# Designing a nanobody against a HEAT repeat-containing protein

The target is a HEAT repeat-containing protein from Paenibacillaceae, possibly a single domain of it.

Target sequence: MTSREDEIDDAVMDLSKFDDDQVIQILMKVANDVSFDYMIRASAGESLAEIWLRTSSIDFIQLGSLSEVALNEALSLIKSKRISWYKTFLELFPLKVV

Starting nanobody, numbered sequentially along the chain: EVQLVESGGGLVQPGGSLRLSCAASGFTVSNYMIAWFRQAPGKEREGVSGIYPSDGRTYYADSVKGRFTISSDNAKNTVYLQMNSLRPEDTAVYYCARYNDSPDEDDDDADNFYWGKGTLVTVSS

Computed backbone of the complex, before any changes:
């Protein structure tokens, strides 16, 4: 990962400190944009999950629309921190989880 | 008491249509995610469609996308599933469910949804 990519990854992780709709929208766009390195897309998924966990407010439709790399990262954190959300996702989107 | 009552199921020929209704009481549908699930004999219950009635965003399982439409009438506290172009594989008991936003996190068996009793849809020639 280049120095520029490290800076972008750091910025994406730092966005988890905010919770307004514009930040959520930015993270959703980054998570689903293949022009970003897979590590950056994974970090966007993690930051989304951190925001949802901190605010106790999850959007299952947005979660289900994440790219595989971002989804796996978000689900890993959700499974460890809020098992009820993880189980709900499995019921809604059984084909997305192996 | 949270209650969901499904209606509108029945026997229909392939290619036909049915509209399912979910009348909710004990809560306001616009405060929660509402979803339809179905369970065919010998299969696990699966998600069919969901809606956030507060803003109208919806999702559909790939197997029903383009054929089924979920909607809400918030004034009537009711959610609907319009099912068109029905196929024999759509045969199932259909359940309306409200997301449970306060499950017992210490109980691995706690329900993630409040469930209706179900309504049977049979698609057969």
């Amino acid at each position: 990962m280049t120095s520029r990519e490290d800076e972008i990854d750091d910025a994406v992780m730092d966005l988890s400190k905010f919770d307004d709709d514009q930040v959520i929208q930015i993270l959703m766009k980054v998570a689903n944009d293949v022009s970003f390195d897979y590590m950056i897309r994974a970090s966007a998924g993690e930051s989304l999950a951190e925001i949802w966990l901190r605010t106790s407010s999850i959007d299952f439709i947005q979660l289900g629309s994440l790219s595989e790399v971002a989804l796996n990262e978000a689900l890993s954190l959700i499974k460890s921190k809020r098992i009820s959300w993880y189980k709900t996702f499995l019921e809604l989107f059984p084909l997305k989880v192996v | 008491e949270v209650q969901l009552v499904e209606s509108g199921g029945g026997l229909v020929q392939p290619g036909g249509s049915l509209r399912l209704s979910c009348a909710a009481s004990g809560f306001t549908v616009s405060n929660y995610m509402i979803a339809w699930f179905r369970q065919a004999p010998g299969k696990e219950r699966e998600g069919v469609s969901g809606i956030y009635p507060s803003d109208g965003r919806t999702y559909y399982a790939d197997s029903v996308k383009g054929r089924f439409t979920i909607s809400s009438d918030n004034a009537k506290n009711t959610v609907y599933l319009q099912m068109n172009s029905l196929r024999p594989e759509d045969t199932a008991v259909y359940y309306c469910a409200r997301y449970n936003d306060s499950p017992d996190e210490d109980d691995d068996d706690a329900d993630n949804f409040y469930w209706g009793k179900g309504t049977l849809v049979t698609v057969s020639s």

All structures and binding outcomes here are computed predictions, not laboratory measurements.

## CDR3 beside target T88

Binder N112, in CDR3, rests against target T88. What does N112Y do to the starting design, which serves as the template?

Result: The design underperforms in silico. No reliable binding arrangement emerges, so contacts cannot explain the loss, though a bulky ring may be hard to accommodate here.

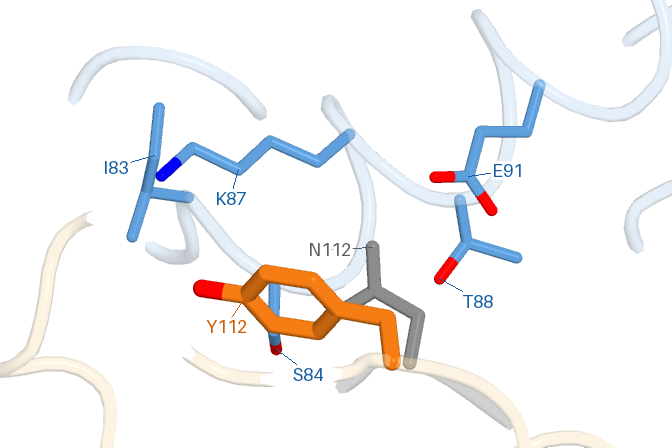
N112Y beside target I83, S84, K87, T88 and E91, with the old side chain gray, the new one orange and target residues blue. Each close-up shows one of several predicted models, with close polar atoms joined by dashes; a bond that most other predictions lack is treated as absent in the text.

Threonine is much closer to asparagine in size. How does N112T fare at the same contact with target T88?

Result: It is disfavored by the calculation, and the placement of the binder is again uncertain. Bulk alone therefore seems unlikely to explain both losses. The template keeps N112.

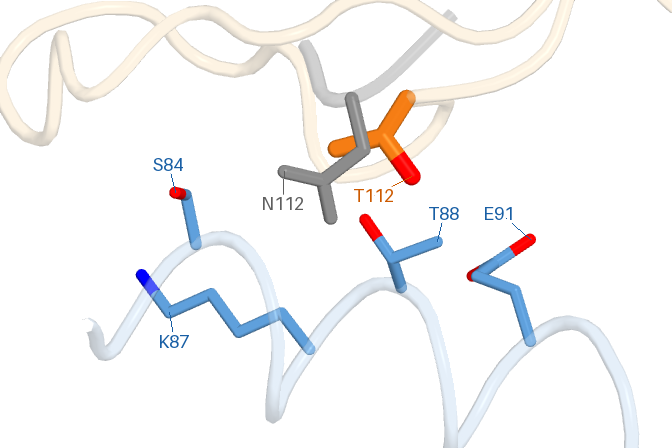
N112T with target S84, K87, T88 and E91.

## CDR2 and CDR3 around the target's loops

Binder R57, in CDR2, forms a salt bridge with D59 in a target loop. What follows from R57S?

Result: Predicted affinity rises, and this design becomes the template. S57 gives up the salt bridge and only grazes target I61, while binder N112 gains a hydrogen bond to target E91. A small polar residue may let the binder settle better, outweighing the lost charge pair.

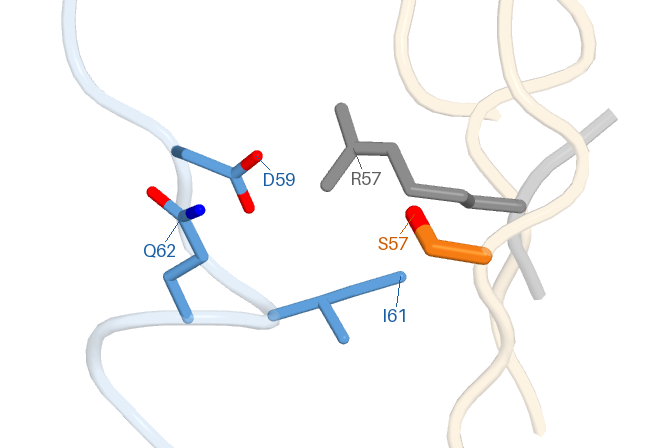
R57S near target D59, I61 and Q62.

Binder D101, in CDR3, has no consistent contact with the target. What happens when D101I makes it hydrophobic?

Result: The design comes out far behind in the prediction, with no dependable model of the complex. Contacts offer no explanation, but the aspartate may help shape CDR3 or suit a position exposed to water.

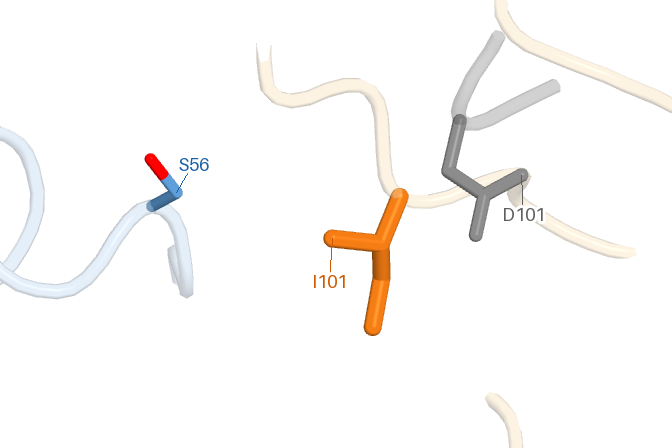
D101I with target S56.

Binder E105, in CDR3, pairs with target R82 in the starting design but has no lasting contact in the current template. How does E105D, which keeps the charge on a shorter side chain, compare?

Result: Predicted affinity falls, so E105 stays. D105 makes only a faint contact with target S84, which does little to explain the decline.

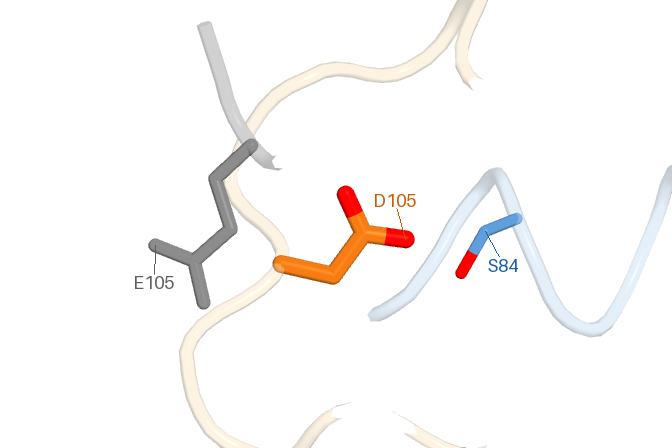
E105D near target S84, with the old binder laid onto the new pose.

Binder Y99, in CDR3, lies against target F60 and T88 and hydrogen bonds to W85 in the target's helix. What is the effect of Y99V?

Result: The calculation favors it, and V99 is carried forward. Valine keeps only the T88 contact. Elsewhere, binder M33 gains contact with target I61, and binder N112 loses its hydrogen bond to target E91. Tyrosine may be somewhat too large here, with a smaller residue allowing a closer fit nearby.

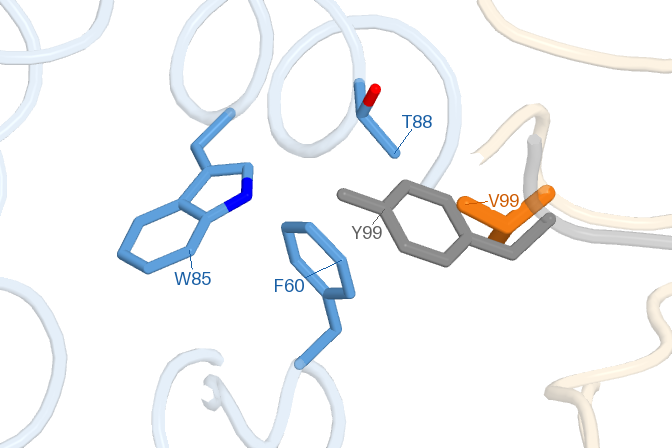
Y99V with target F60, W85 and T88.

## The surface around target F60, I61 and L92

Binder Y52, in CDR2, lies against target D59 and I61 and hydrogen bonds to the backbone of target F60. How does Y52R, placing a positive charge near D59, change the prediction?

Result: Predicted affinity falls sharply. R52 forms a salt bridge with target D59 but loses tyrosine's other interactions, and binder Y59 also loses contact with target I61. CDR3 trades some contacts for others. The new charge pair apparently cannot replace a ring that both covers I61 and bonds to the backbone.

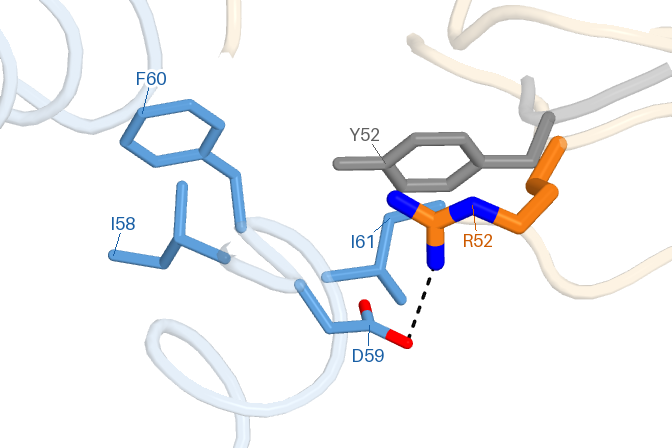
Y52R with target I58, D59, F60 and I61.

Binder Y59, in CDR2, covers target I61, L92 and F93 and hydrogen bonds to the backbone of L92. What happens when Y59F removes its hydroxyl?

Result: The prediction is essentially unchanged, and the template keeps Y59. F59 covers the same hydrophobic residues without the hydrogen bond, suggesting that the ring supplies most of this position's value.

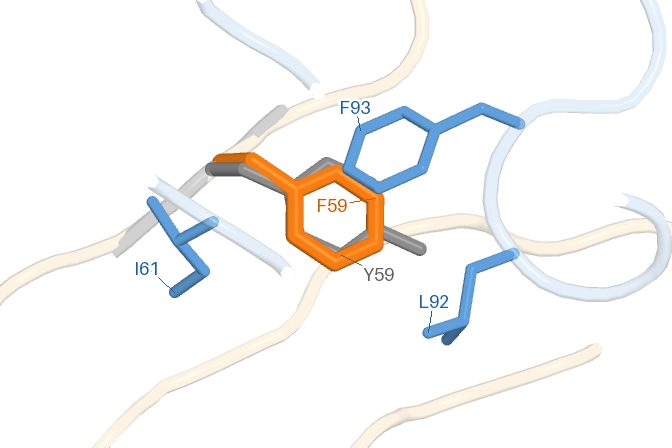
Y59F with target I61, L92 and F93.

Binder M33, in CDR1, nestles against target F60, I61 and L92. How does another hydrophobic residue perform in M33I?

Result: It underperforms in silico by a wide margin. I33 still meets F60 and I61 but not L92. Binder Y52 loses its hold on target I61 and the F60 backbone, and binder E105 loses a hydrogen bond to the backbone of target S84, although binder V99 gains contact with F60. Methionine's length and flexibility probably fit this patch better than a shorter, branched chain.

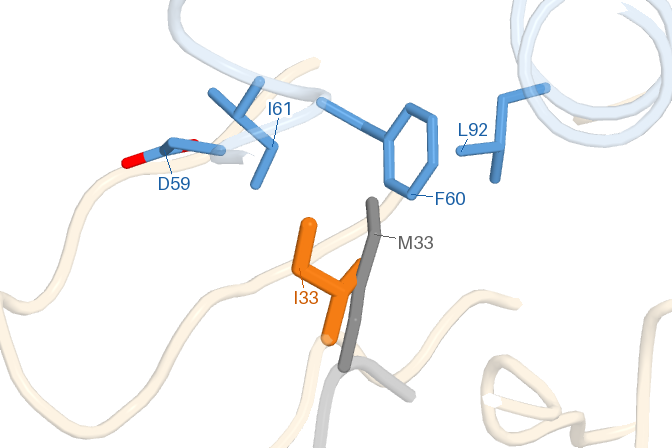
M33I with target D59, F60, I61 and L92.

Binder I51, in CDR2, only brushes target I61. What does the larger side chain of I51F do?

Result: The design is strongly disfavored by the calculation, and its binding arrangement is uncertain. Position 51 usually points into a nanobody's core, so the ring may disturb the support for CDR2, though no contacts confirm this.

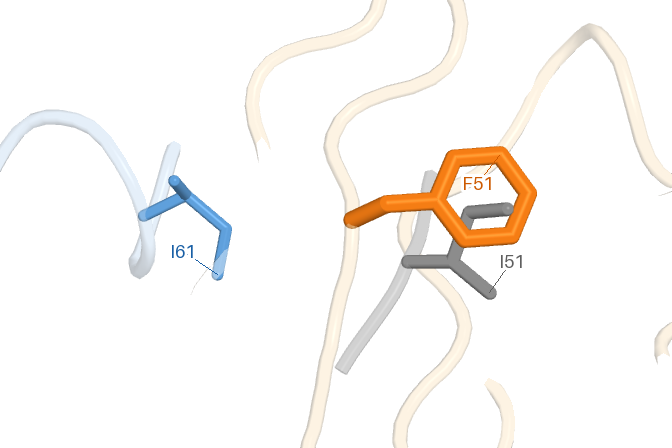
I51F near target I61.

Binder V99, in CDR3, contacts target T88. How does V99H, which brings a ring back to this position, compare?

Result: The two designs come out about level, and V99 stays. H99 reaches target F60 as well as T88. The hydrogen bond from binder N112 to target E91 returns, while binder M33 loses target I61. These changes may offset each other. Both residues are smaller than tyrosine, consistent with a preference for moderate size.

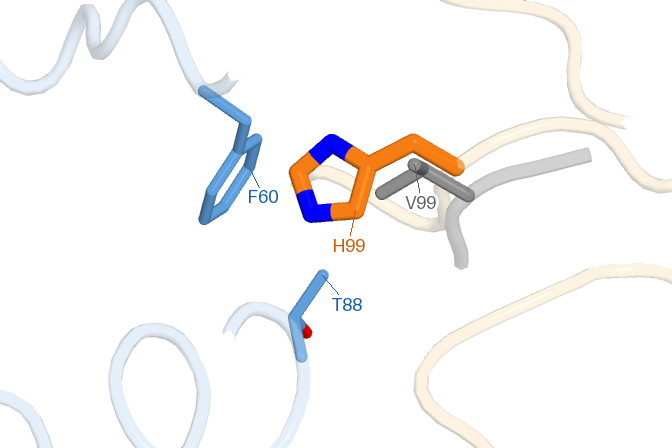
V99H with target F60 and T88.

Binder S57, in CDR2, has only a glancing contact with target I61. What comes of offering I61 a hydrophobic partner through S57I?

Result: The design falls far behind in the prediction. I57 does settle against I61, but binder Y59 loses contact with target L92. A close approach of like charges, binder D55 and target D59, also disappears, without rescuing the design. Since serine also outperforms arginine in silico, a larger residue here may interfere with how CDR2 sits.

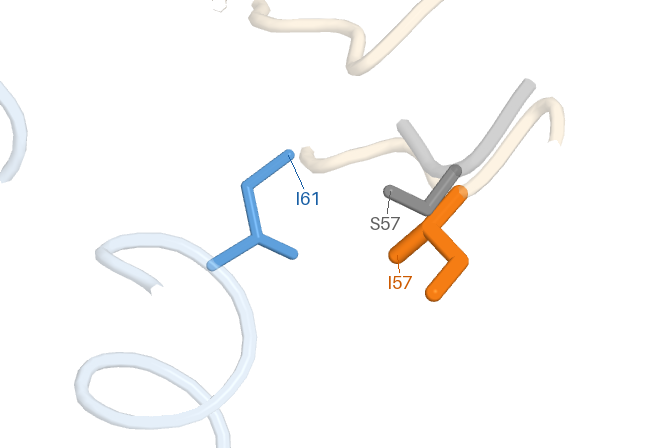
S57I beside target I61.

Binder G50, in CDR2, makes marginal contact with target I61. What happens when G50D adds an acidic side chain?

Result: Predicted affinity drops, and the binder adopts a different pose. D50 lies close to the similarly charged target D59. Repulsion, or a lack of room where glycine sits, could account for the shift.

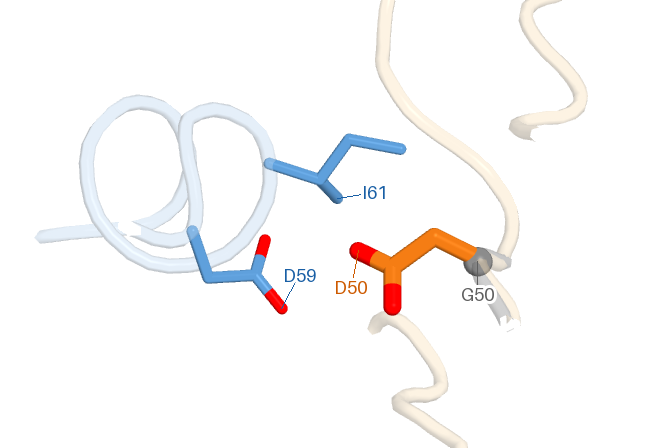
G50D with target D59 and I61, with the old binder laid onto the new pose.

## CDR3 along target R82 to E91

Binder N112 still rests against target T88, now in a template carrying R57S and Y99V. How does N112R fare?

Result: It outperforms the template in silico and replaces it. R112 extends along target S84, K87 and T88 and forms a salt bridge with target E91. Binder V99 gains contacts with target F60 and L92, and the backbone of binder D101 hydrogen bonds to target W85. Arginine probably suits this helix because it combines a long, flexible chain with a positive tip. Tyrosine and threonine offer neither, although they are tested on a different template.

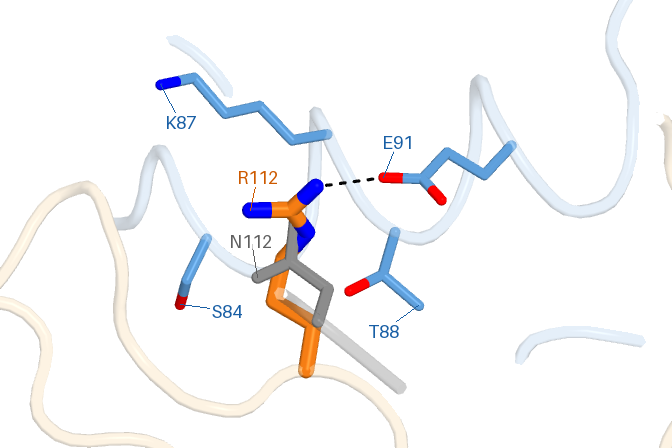
N112R with target S84, K87, T88 and E91.

In this template, binder E105 lies against target R82 and forms a salt bridge with it. What does E105D do in this setting?

Result: Predicted affinity holds about steady, and E105 is retained. D105 loses the salt bridge but still touches R82, contacts target I83, and hydrogen bonds to target S84 and the backbones of I83 and S84. These interactions plausibly compensate. The same substitution is disfavored on an earlier template, so its effect appears to depend on the surrounding interface.

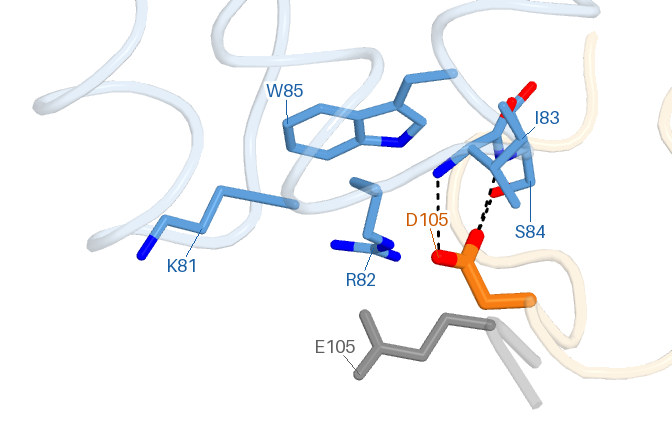
E105D with target K81, R82, I83, S84 and W85.

Binder P103, in CDR3, skims target S84. What happens when P103A removes proline's constraint on the backbone?

Result: The calculation shows no clear preference, and P103 stays. A103 touches target R82 and S84 only lightly, suggesting that this peripheral position depends little on proline's rigidity.

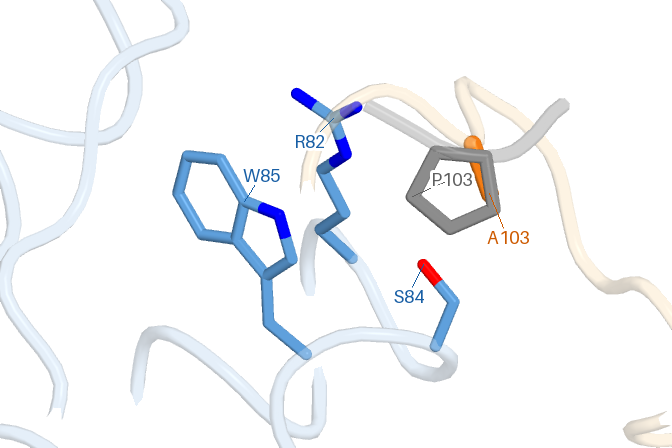
P103A with target R82, S84 and W85.

## What the target favors

The best design overall carries R57S, Y99V and N112R. It comes out far ahead of the starting nanobody in the prediction, and its interface is modelled with confidence.

Final sequence: EVQLVESGGGLVQPGGSLRLSCAASGFTVSNYMIAWFRQAPGKEREGVSGIYPSDGSTYYADSVKGRFTISSDNAKNTVYLQMNSLRPEDTAVYYCARVNDSPDEDDDDADRFYWGKGTLVTVSS

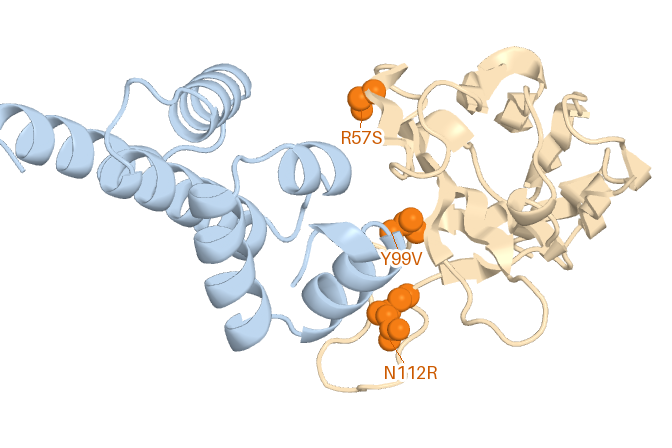
The whole final complex, with the target pale blue, the binder pale orange and the side chains that differ from the start as orange spheres.

The predictions favor hydrophobic coverage of target F60, I61, L92 and F93. On the binder, that means a flexible methionine at 33, a tyrosine at 52 that also bonds to the F60 backbone, and an aromatic ring at 59, with or without a hydroxyl. Position 99 does better with a moderately sized residue, valine or histidine, than with tyrosine. Binder F37 and F113 complete the cover over target E91 and L92, though neither is varied here.

Along the target's stretch from R82 to E91, the modelled interface uses complementary charges. Binder R112 lies along the helix and pairs with target E91, while binder E105 pairs with target R82 and binder D108, also untested, with target K87. Aspartate can serve at 105 in the final setting.

Within CDR2, the predictions favor keeping G50, I51 and a small residue at 57. They disfavor an added acid at 50, branching at 33, isoleucine in place of D101, and tyrosine or threonine at 112. A salt bridge to target D59 is not worth pursuing for its own sake: at both binder positions 52 and 57, the calculation prefers a residue that does not form one.